# A nanobody interface with a type VI secretion-associated protein

The target was an alphaproteobacterial type VI secretion-associated protein of the BMA_A0400 family: MTGETGAYGYYGKAPCRGDFLRSGLSPGLVSAWDAAMQALMVAGREALGDRWQSCYLGAPIWRFAISPGVLGPRACAGIMMPSVDKVGRQFPLCLACELDSSGWEAFCALSPLFERLEAAALAMLEDDATPDALDTALAALPPPAPKRPACQARVGDATALVSHGGPDAALAALAAGDPVGIWQTEHAGASRLLVLPDLPGCQEQAAAIFDIDAPVWGRRALQSTTPERAER

The starting nanobody (VHH) was: QLQLVESGGGLVQAGGSLRLSCTASGSAFIMGWFRQGPGKEREFVAYILSNEDITYYADSVKGRFTISRDNAKNTLYLQMNSLKSEDTAVYYCAANLGFNGSGQVWGKGTRVTVSS

Modelled complex:
Amino acid sequence: MTGETGAYGYYGKAPCRGDFLRSGLSPGLVSAWDAAMQALMVAGREALGDRWQSCYLGAPIWRFAISPGVLGPRACAGIMMPSVDKVGRQFPLCLACELDSSGWEAFCALSPLFERLEAAALAMLEDDATPDALDTALAALPPPAPKRPACQARVGDATALVSHGGPDAALAALAAGDPVGIWQTEHAGASRLLVLPDLPGCQEQAAAIFDIDAPVWGRRALQSTTPERAER
Amino acid sequence: QLQLVESGGGLVQAGGSLRLSCTASGSAFIMGWFRQGPGKEREFVAYILSNEDITYYADSVKGRFTISRDNAKNTLYLQMNSLKSEDTAVYYCAANLGFNGSGQVWGKGTRVTVSS
């Protein structure tokens, strides 16, 4: 009866409690995630300085998927919400599951679930929120179902695929060979993505995550015209 | 849609005090104050969470400014003491419904001028 893959769990802080919340995630994953978030926040404080408080408290929820071998032996996908505990100590709340898939395939598999995960996390900010309510919301979610191509073959110089999960699942399967961390948020009608081989941790990446107005997201930064995109 | 209206700005001598108010049309998880001085970027001043006890301040105002809120009246306050000429700015009330990036709302601002 209980699913053996894709069980949703959580780790982090919410205003309803003074201690970390945790449930449903393997201890190795929790340990690795905790270290990753501590490092990310250190980098963010260094990058943003006096702006840290306004940036962190105004930062968006991020959707993510991370390949096997980065946080542990399995892929991990879910959402990360900047958060605080009952006394205002800052640490994100993560809602996630572990999957036997690549990072891209995990991201695609969670695509229909991200909005519900985001809603469950946001509900933890309400005055009457409880961990039991979060447990109930996660228990109501279907397990993620990664879709692999039914077949893949060469046709001359082309690759042909059949996918019952649609074209996004097929493209995710083509990309599956390399480790990846995918981070996505929505802002002002656009998707913002960070794609990297592992975990975000440098100052520029931390600024991109926590500062909604980071230069990389502005028209000026995205124009990026390197002085010479000579052969375009 | 949440609306914010600031009041209480004015002219005050250095060393003086002033209290700003912001009335909200509904509740918000995070409320705060930002300011924009002449020729400067808008900068963070203070945040307060719905708990009313959890506050964050910019280093430049710690010990001089006090943020508070009255959740029953949906009203946010900023008590500004020991004012300096550097505090001259338009002060904006801000609110976030949560950490979703799209929920931040701003008031129109109230001007504070600190004369030396």

The site comprised two helical patches on the target, around Leu57 and Leu125, and neighboring loops bearing Ile61, Pro82 to Gly88, and Asp127. Binder Tyr47, Tyr56 and Phe99 all rested against target Leu57. Numbering runs sequentially along each chain and follows no antibody scheme. All structures and binding changes here came from computer predictions, and none was measured.

## The rim near target Asp127 and Gly58

Trial 1 applied S50R+N96R+G101R to the starting design, the first incumbent. The old residues only grazed the target: Ser50 at Asp127, Asn96 at Leu57 and Gly58, and Gly101 at Gly58, Pro60 and His187. The variant was expected to be a far stronger binder and became the incumbent.

Arg50 formed a salt bridge with target Asp127 and hydrogen-bonded to the Leu125 backbone. Arg96 bonded to the target's Leu57 backbone, while Arg101 paired with target Asp213 and made a backbone hydrogen bond with Gly58. Long, positive side chains probably reached acidic groups and carbonyls that shorter ones could not, although no single arginine could be credited.

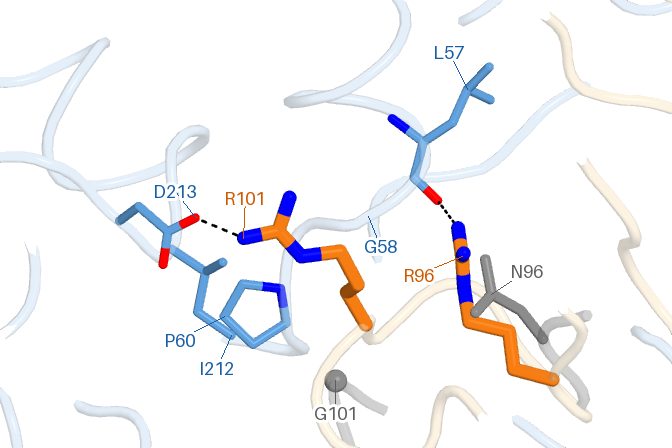
G101R and N96R near target Leu57, Gly58 and Asp213, with old side chains gray, new ones orange and target residues blue. Only one of the repeated predictions is pictured each time, with dashes for its possible hydrogen bonds; the text follows the consensus of the predictions, so the two can differ.

## The hydrophobic patch and the target's Ile61 backbone

Trial 2 introduced G98S+F99L+N100G. Gly98 had brushed target Leu125, Phe99 had contacted target Leu57, Pro82, Ser83, Val84 and Leu125, and Asn100 had leaned on target Pro60. These replacements were predicted to stabilize the complex and were carried forward with the arginines.

Ser98 made little contact, Leu99 kept only the two target leucines, and Gly100 gained a backbone hydrogen bond with target Ile61. Arg96 and Arg101 lost their backbone partners and rested on target Gly58 and Leu122, respectively. A smaller hydrophobe beside a flexible glycine may have let the loop seat better.

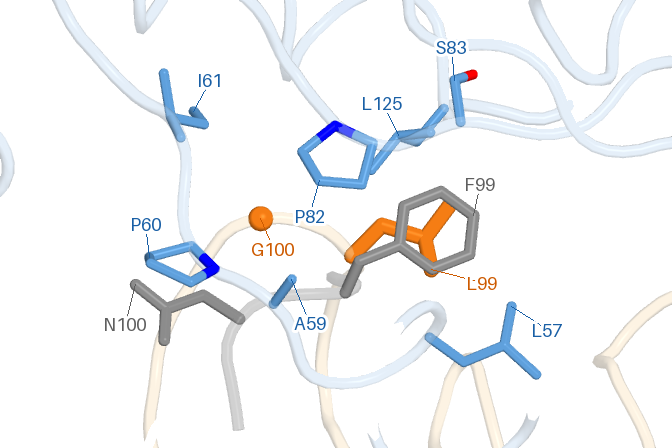
F99L and N100G beside target Leu57, Ile61 and Leu125.

In trial 3, L99W+R101W+S102N replaced Leu99 at target Leu57 and Leu125, Arg101 at target Leu122, and Ser102, which skimmed target His187. A much weaker binder was expected. Trp99 made broad contacts and Asn102 hydrogen-bonded to target His187, but Trp101 found no steady partner and Gly100 lost its backbone bond. The added bulk may have displaced the loop.

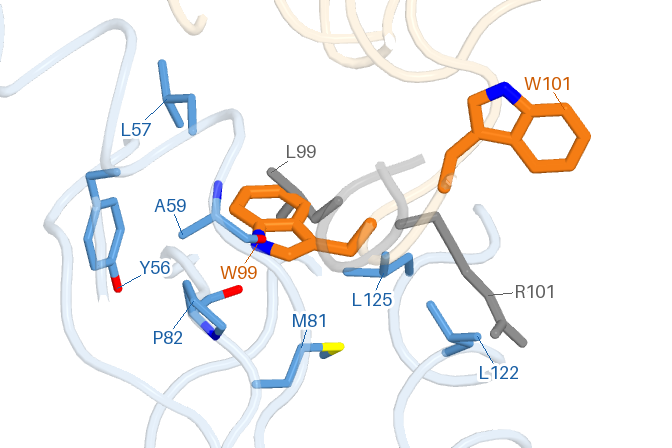
L99W and R101W with target Leu57, Pro82 and Leu122.

Trial 4, R50K+I54V+G100L, altered Arg50 at target Leu125 and Asp127, Ile54 against target Val87 and Gly88, and Gly100 at target Ile61. The set was predicted to destabilize the complex greatly. Val54 preserved its contacts and Lys50 the salt bridge, but both hydrogen bonds, to target Leu125 and Ile61, disappeared. Leu100 lay against target Pro60, Ile61 and Leu122, while Leu99 left target Leu57. The new packing apparently could not compensate.

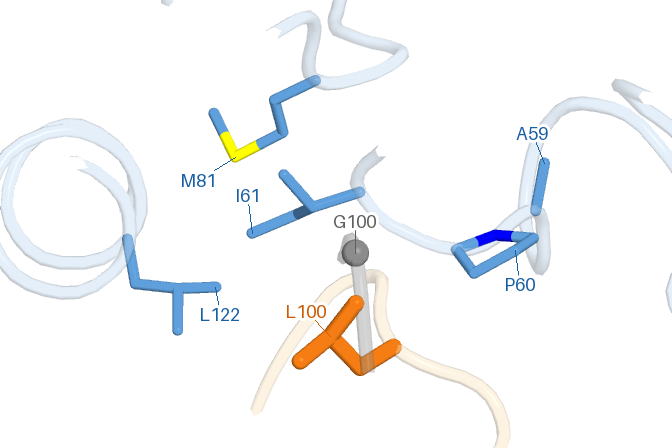
G100L near target Pro60, Ile61 and Leu122.

## The binder face around Tyr47

Trial 5 made Y47A+L49T+R50N. Tyr47 had covered target Ser54 and Leu57, Leu49 had grazed target Val84, and Arg50 had held target Leu125 and Asp127. The result was expected to be a far weaker binder. It could not be placed reliably on the target, so new contacts were unknown. Losing an aromatic surface and a charge together was a plausible cause.

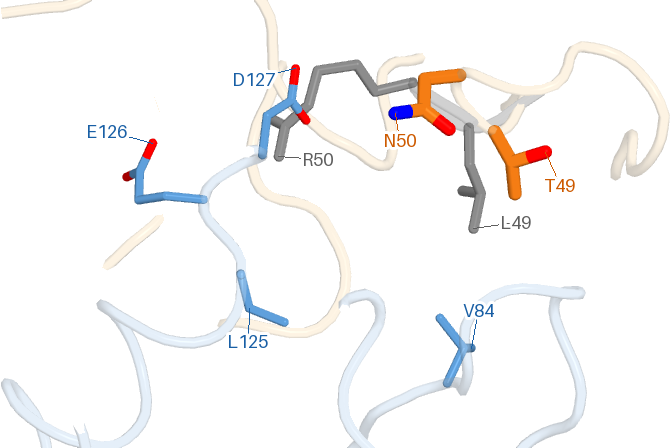
R50N and L49T with target Val84, Leu125 and Asp127.

Trial 6, I30L+Y47D+S98K, changed the same tyrosine along with Ile30 and Ser98, which lightly touched target Leu57 and the Leu122/Leu125 patch, respectively. Severe destabilization of the complex was predicted. No dependable arrangement emerged to explain it, although aspartate would probably be a poor neighbor for target Leu57.

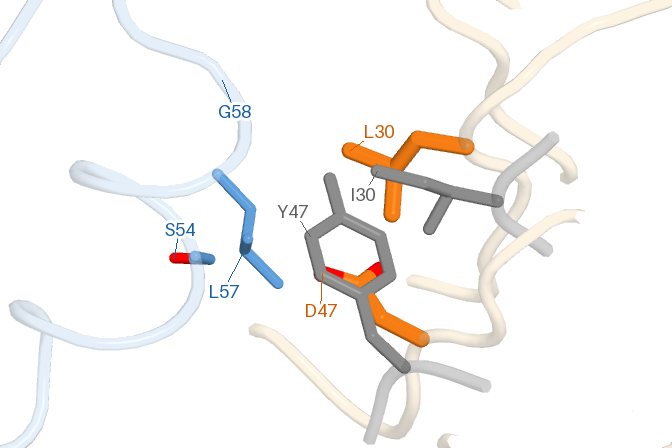
Y47D and I30L beside target Ser54, Leu57 and Gly58.

## The binder loop around Leu99

With S98D+L99H+R101S, trial 7 replaced Ser98, Leu99 and Arg101, which together faced target Leu57, Leu122 and Leu125. This variant was expected to bind much more weakly. His99 merely brushed target Leu122, Asp98 and Ser101 had no steady contacts, and Arg50 switched from target Asp127 to Glu126. The new polar residues seemed ill suited to a leucine-rich surface.

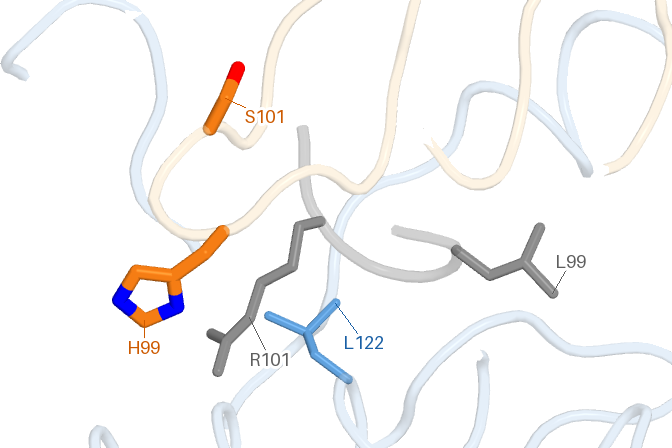
L99H and R101S near target Leu122, with the old binder laid onto the new pose.

Trial 8 restored starting residues through R50S+R96N+L99F. Arg50 had paired with target Asp127, Arg96 had rested on target Gly58, and Leu99 had met target Leu57 and Leu125. The reversal was predicted to destabilize the complex substantially. The binder shifted, and although Phe99 regained its wider contacts, Ser50 hardly reached the target and Asn96 had no steady partner. This suggested that aromatic packing could not substitute for the two arginines.

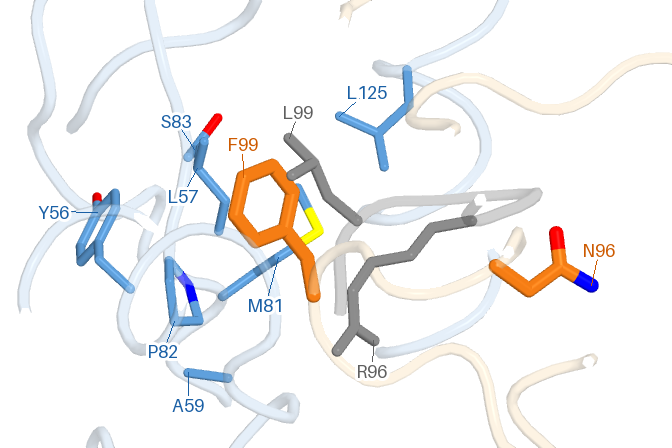
L99F and R96N with target Leu57, Pro82 and Leu125.

Trial 9 combined Y47I+L99Y+R101P, where Tyr47 and Leu99 had shared target Leu57 and Arg101 had touched target Leu122. A far weaker binder was again expected. Ile47 retained the tyrosine's partners, but Tyr99 left target Leu57 while reaching Ile61, Met81 and Pro82, and Pro101 met target Glu186 and His187. Gly100 lost its hydrogen bond, perhaps because a bulky ring and a rigid proline reshaped the loop.

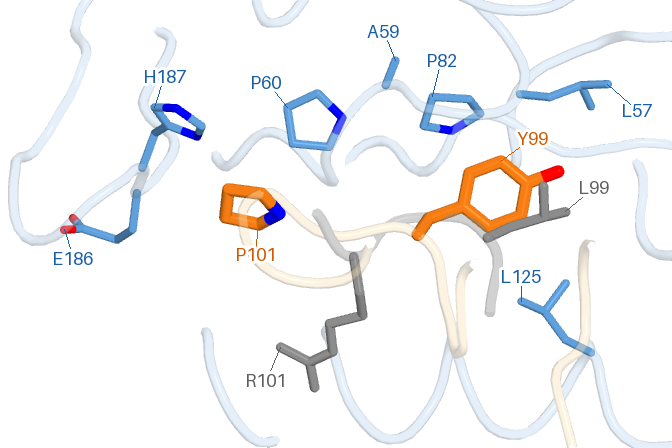
L99Y and R101P near target Pro82, Glu186 and His187.

In trial 10, R50F+L99M+G100Y changed the residues that held target Asp127, the Leu57/Leu125 pair and the Ile61 backbone. The prediction was a much less stable complex. Met99 kept both leucine contacts and Tyr100 hydrogen-bonded to target Glu118, but the Ile61 bond vanished and Phe50 simply lay against target Asp127. The lost polar interactions probably outweighed the additions.

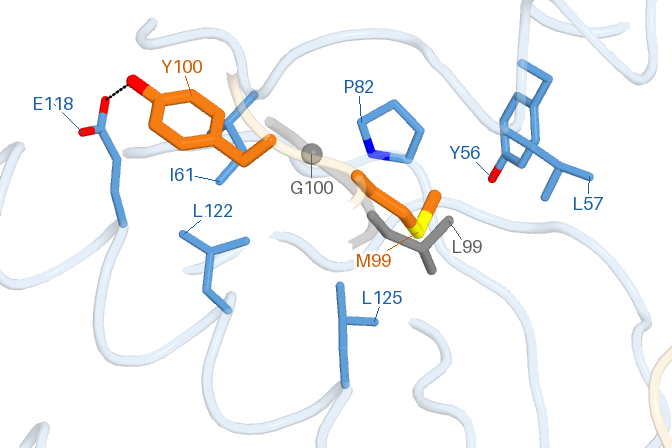
L99M and G100Y with target Ile61, Glu118 and Leu125.

## Binder Arg50 and the flanking contacts

Trial 11 tested I30L+R50H+I54V. Ile30 had skimmed target Leu57, Arg50 had engaged target Leu125 and Asp127, and Ile54 had met target Val87 and Gly88. The variant was expected to be a weaker binder. Leu30 and Val54 behaved like their predecessors, whereas His50 lost both polar interactions. That made the shorter, mostly neutral histidine the likeliest cause, though it was not tested alone.

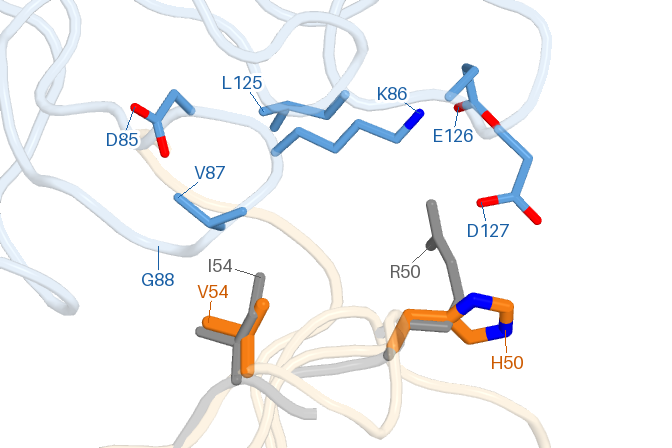
I54V and R50H beside target Val87, Gly88 and Asp127.

Trial 12, R50N+R96Q+L99F, revisited the arginines at target Asp127 and Gly58 and the leucine at target Leu57 and Leu125. It was predicted to destabilize the complex sharply. Gln96 bonded to the target's Leu57 backbone and Phe99 packed widely, but Asn50 scarcely reached target Asp127. Neutral amides apparently could not stand in for the arginines, at least alongside Phe99.

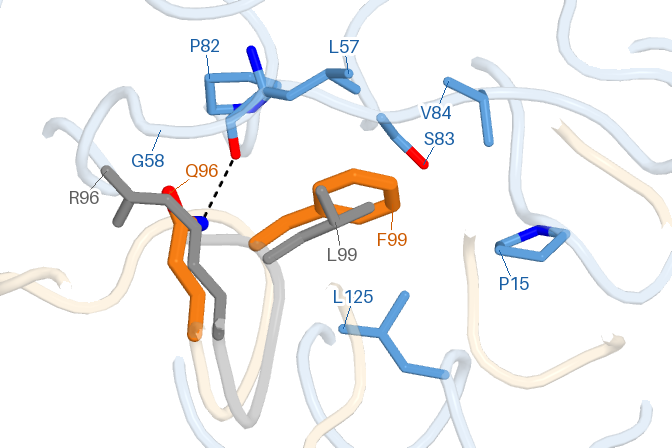
L99F and R96Q near target Leu57, Gly58 and Pro82.

Trial 13 made R50S+S98G+R101G, removing Arg50 from target Asp127, Ser98 from the fringe of target Leu125, and Arg101 from target Leu122. Weaker binding was expected. Ser50 and Gly98 had no steady contacts, and Gly100 lost its bond while Gly101 gained one to the target's Ala59 backbone. Keeping Arg96 and Leu99 may explain why the decline was smaller than in trial 8.

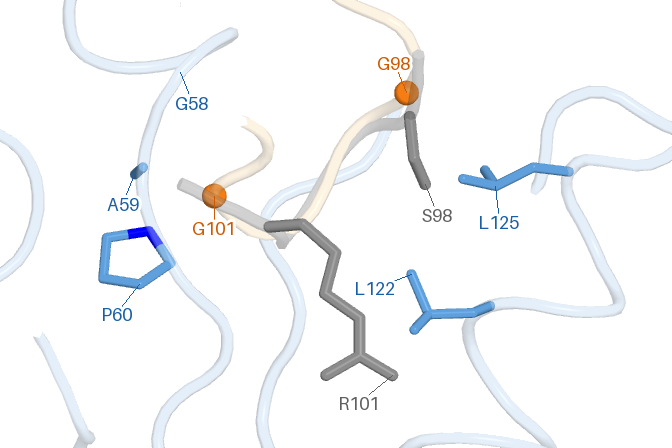
R101G and S98G with target Ala59, Leu122 and Leu125.

## The target helix from Gln53 to Gly58

Trial 14 introduced I54M+Y56H+R101W. Binder Tyr56 had contacted target Gln53, Leu57 and Gln90 and hydrogen-bonded to the Gly88 backbone. Ile54 had touched target Val87 and Gly88, and Arg101 target Leu122. The replacements were predicted to destabilize the complex greatly. The binder's placement was too uncertain to show why, though losing tyrosine's combined packing and bonding may have contributed.

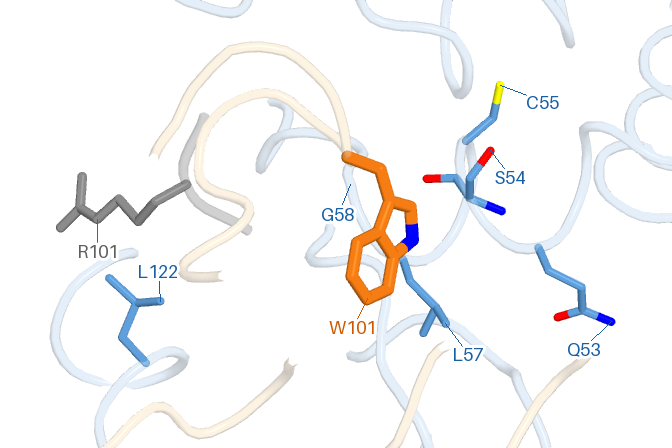
R101W with target Leu57, Gly58 and Leu122, the variant laid onto the earlier design's pose.

Trial 15, L49V+R96K+L99F, changed Leu49 near target Val84, Arg96 on target Gly58, and Leu99 on target Leu57 and Leu125. A far weaker binder was expected. No reliable placement was found, so contacts offered no explanation, but conserving charge and hydrophobicity was evidently not enough.

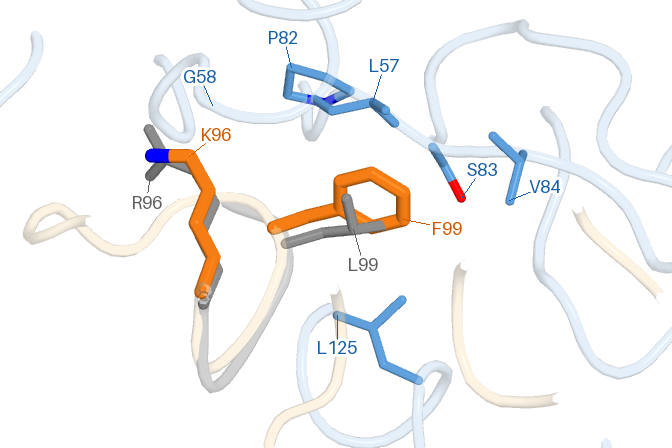
L99F and R96K with target Leu57, Gly58 and Leu125.

## What the target wants from a binder

The best design came from trial 2 and carried S50R+N96R+G98S+F99L+N100G+G101R. Its interface was confidently predicted, and it was expected to be a far stronger binder than the start.

Its sequence was: QLQLVESGGGLVQAGGSLRLSCTASGSAFIMGWFRQGPGKEREFVAYILRNEDITYYADSVKGRFTISRDNAKNTLYLQMNSLKSEDTAVYYCAARLSLGRSGQVWGKGTRVTVSS

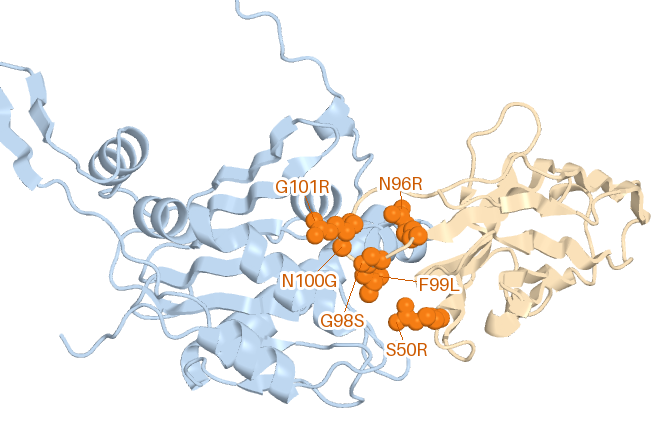
The final complex, with the target pale blue, the binder pale orange and side chains that differ from the start as orange spheres.

The predictions favored binder tyrosines at 47 and 56 against the target's Leu57 helix, a compact hydrophobic Leu99 between target Leu57 and Leu125, and Gly100 bonding to the target's Ile61 backbone. Every large decline involved one of these four positions. Around them, the predictions favored arginine at 50, joining target Asp127 and the Leu125 backbone, and arginines at 96 and 101. Binder Phe29, Phe34, Phe44 and Ile54 supplied further packing.

The predictions disfavored combinations that removed these arginines or tyrosines, put rings at 99, or added bulk at 100, even when new contacts formed. Because replacements always came in groups, each positional preference remained an inference.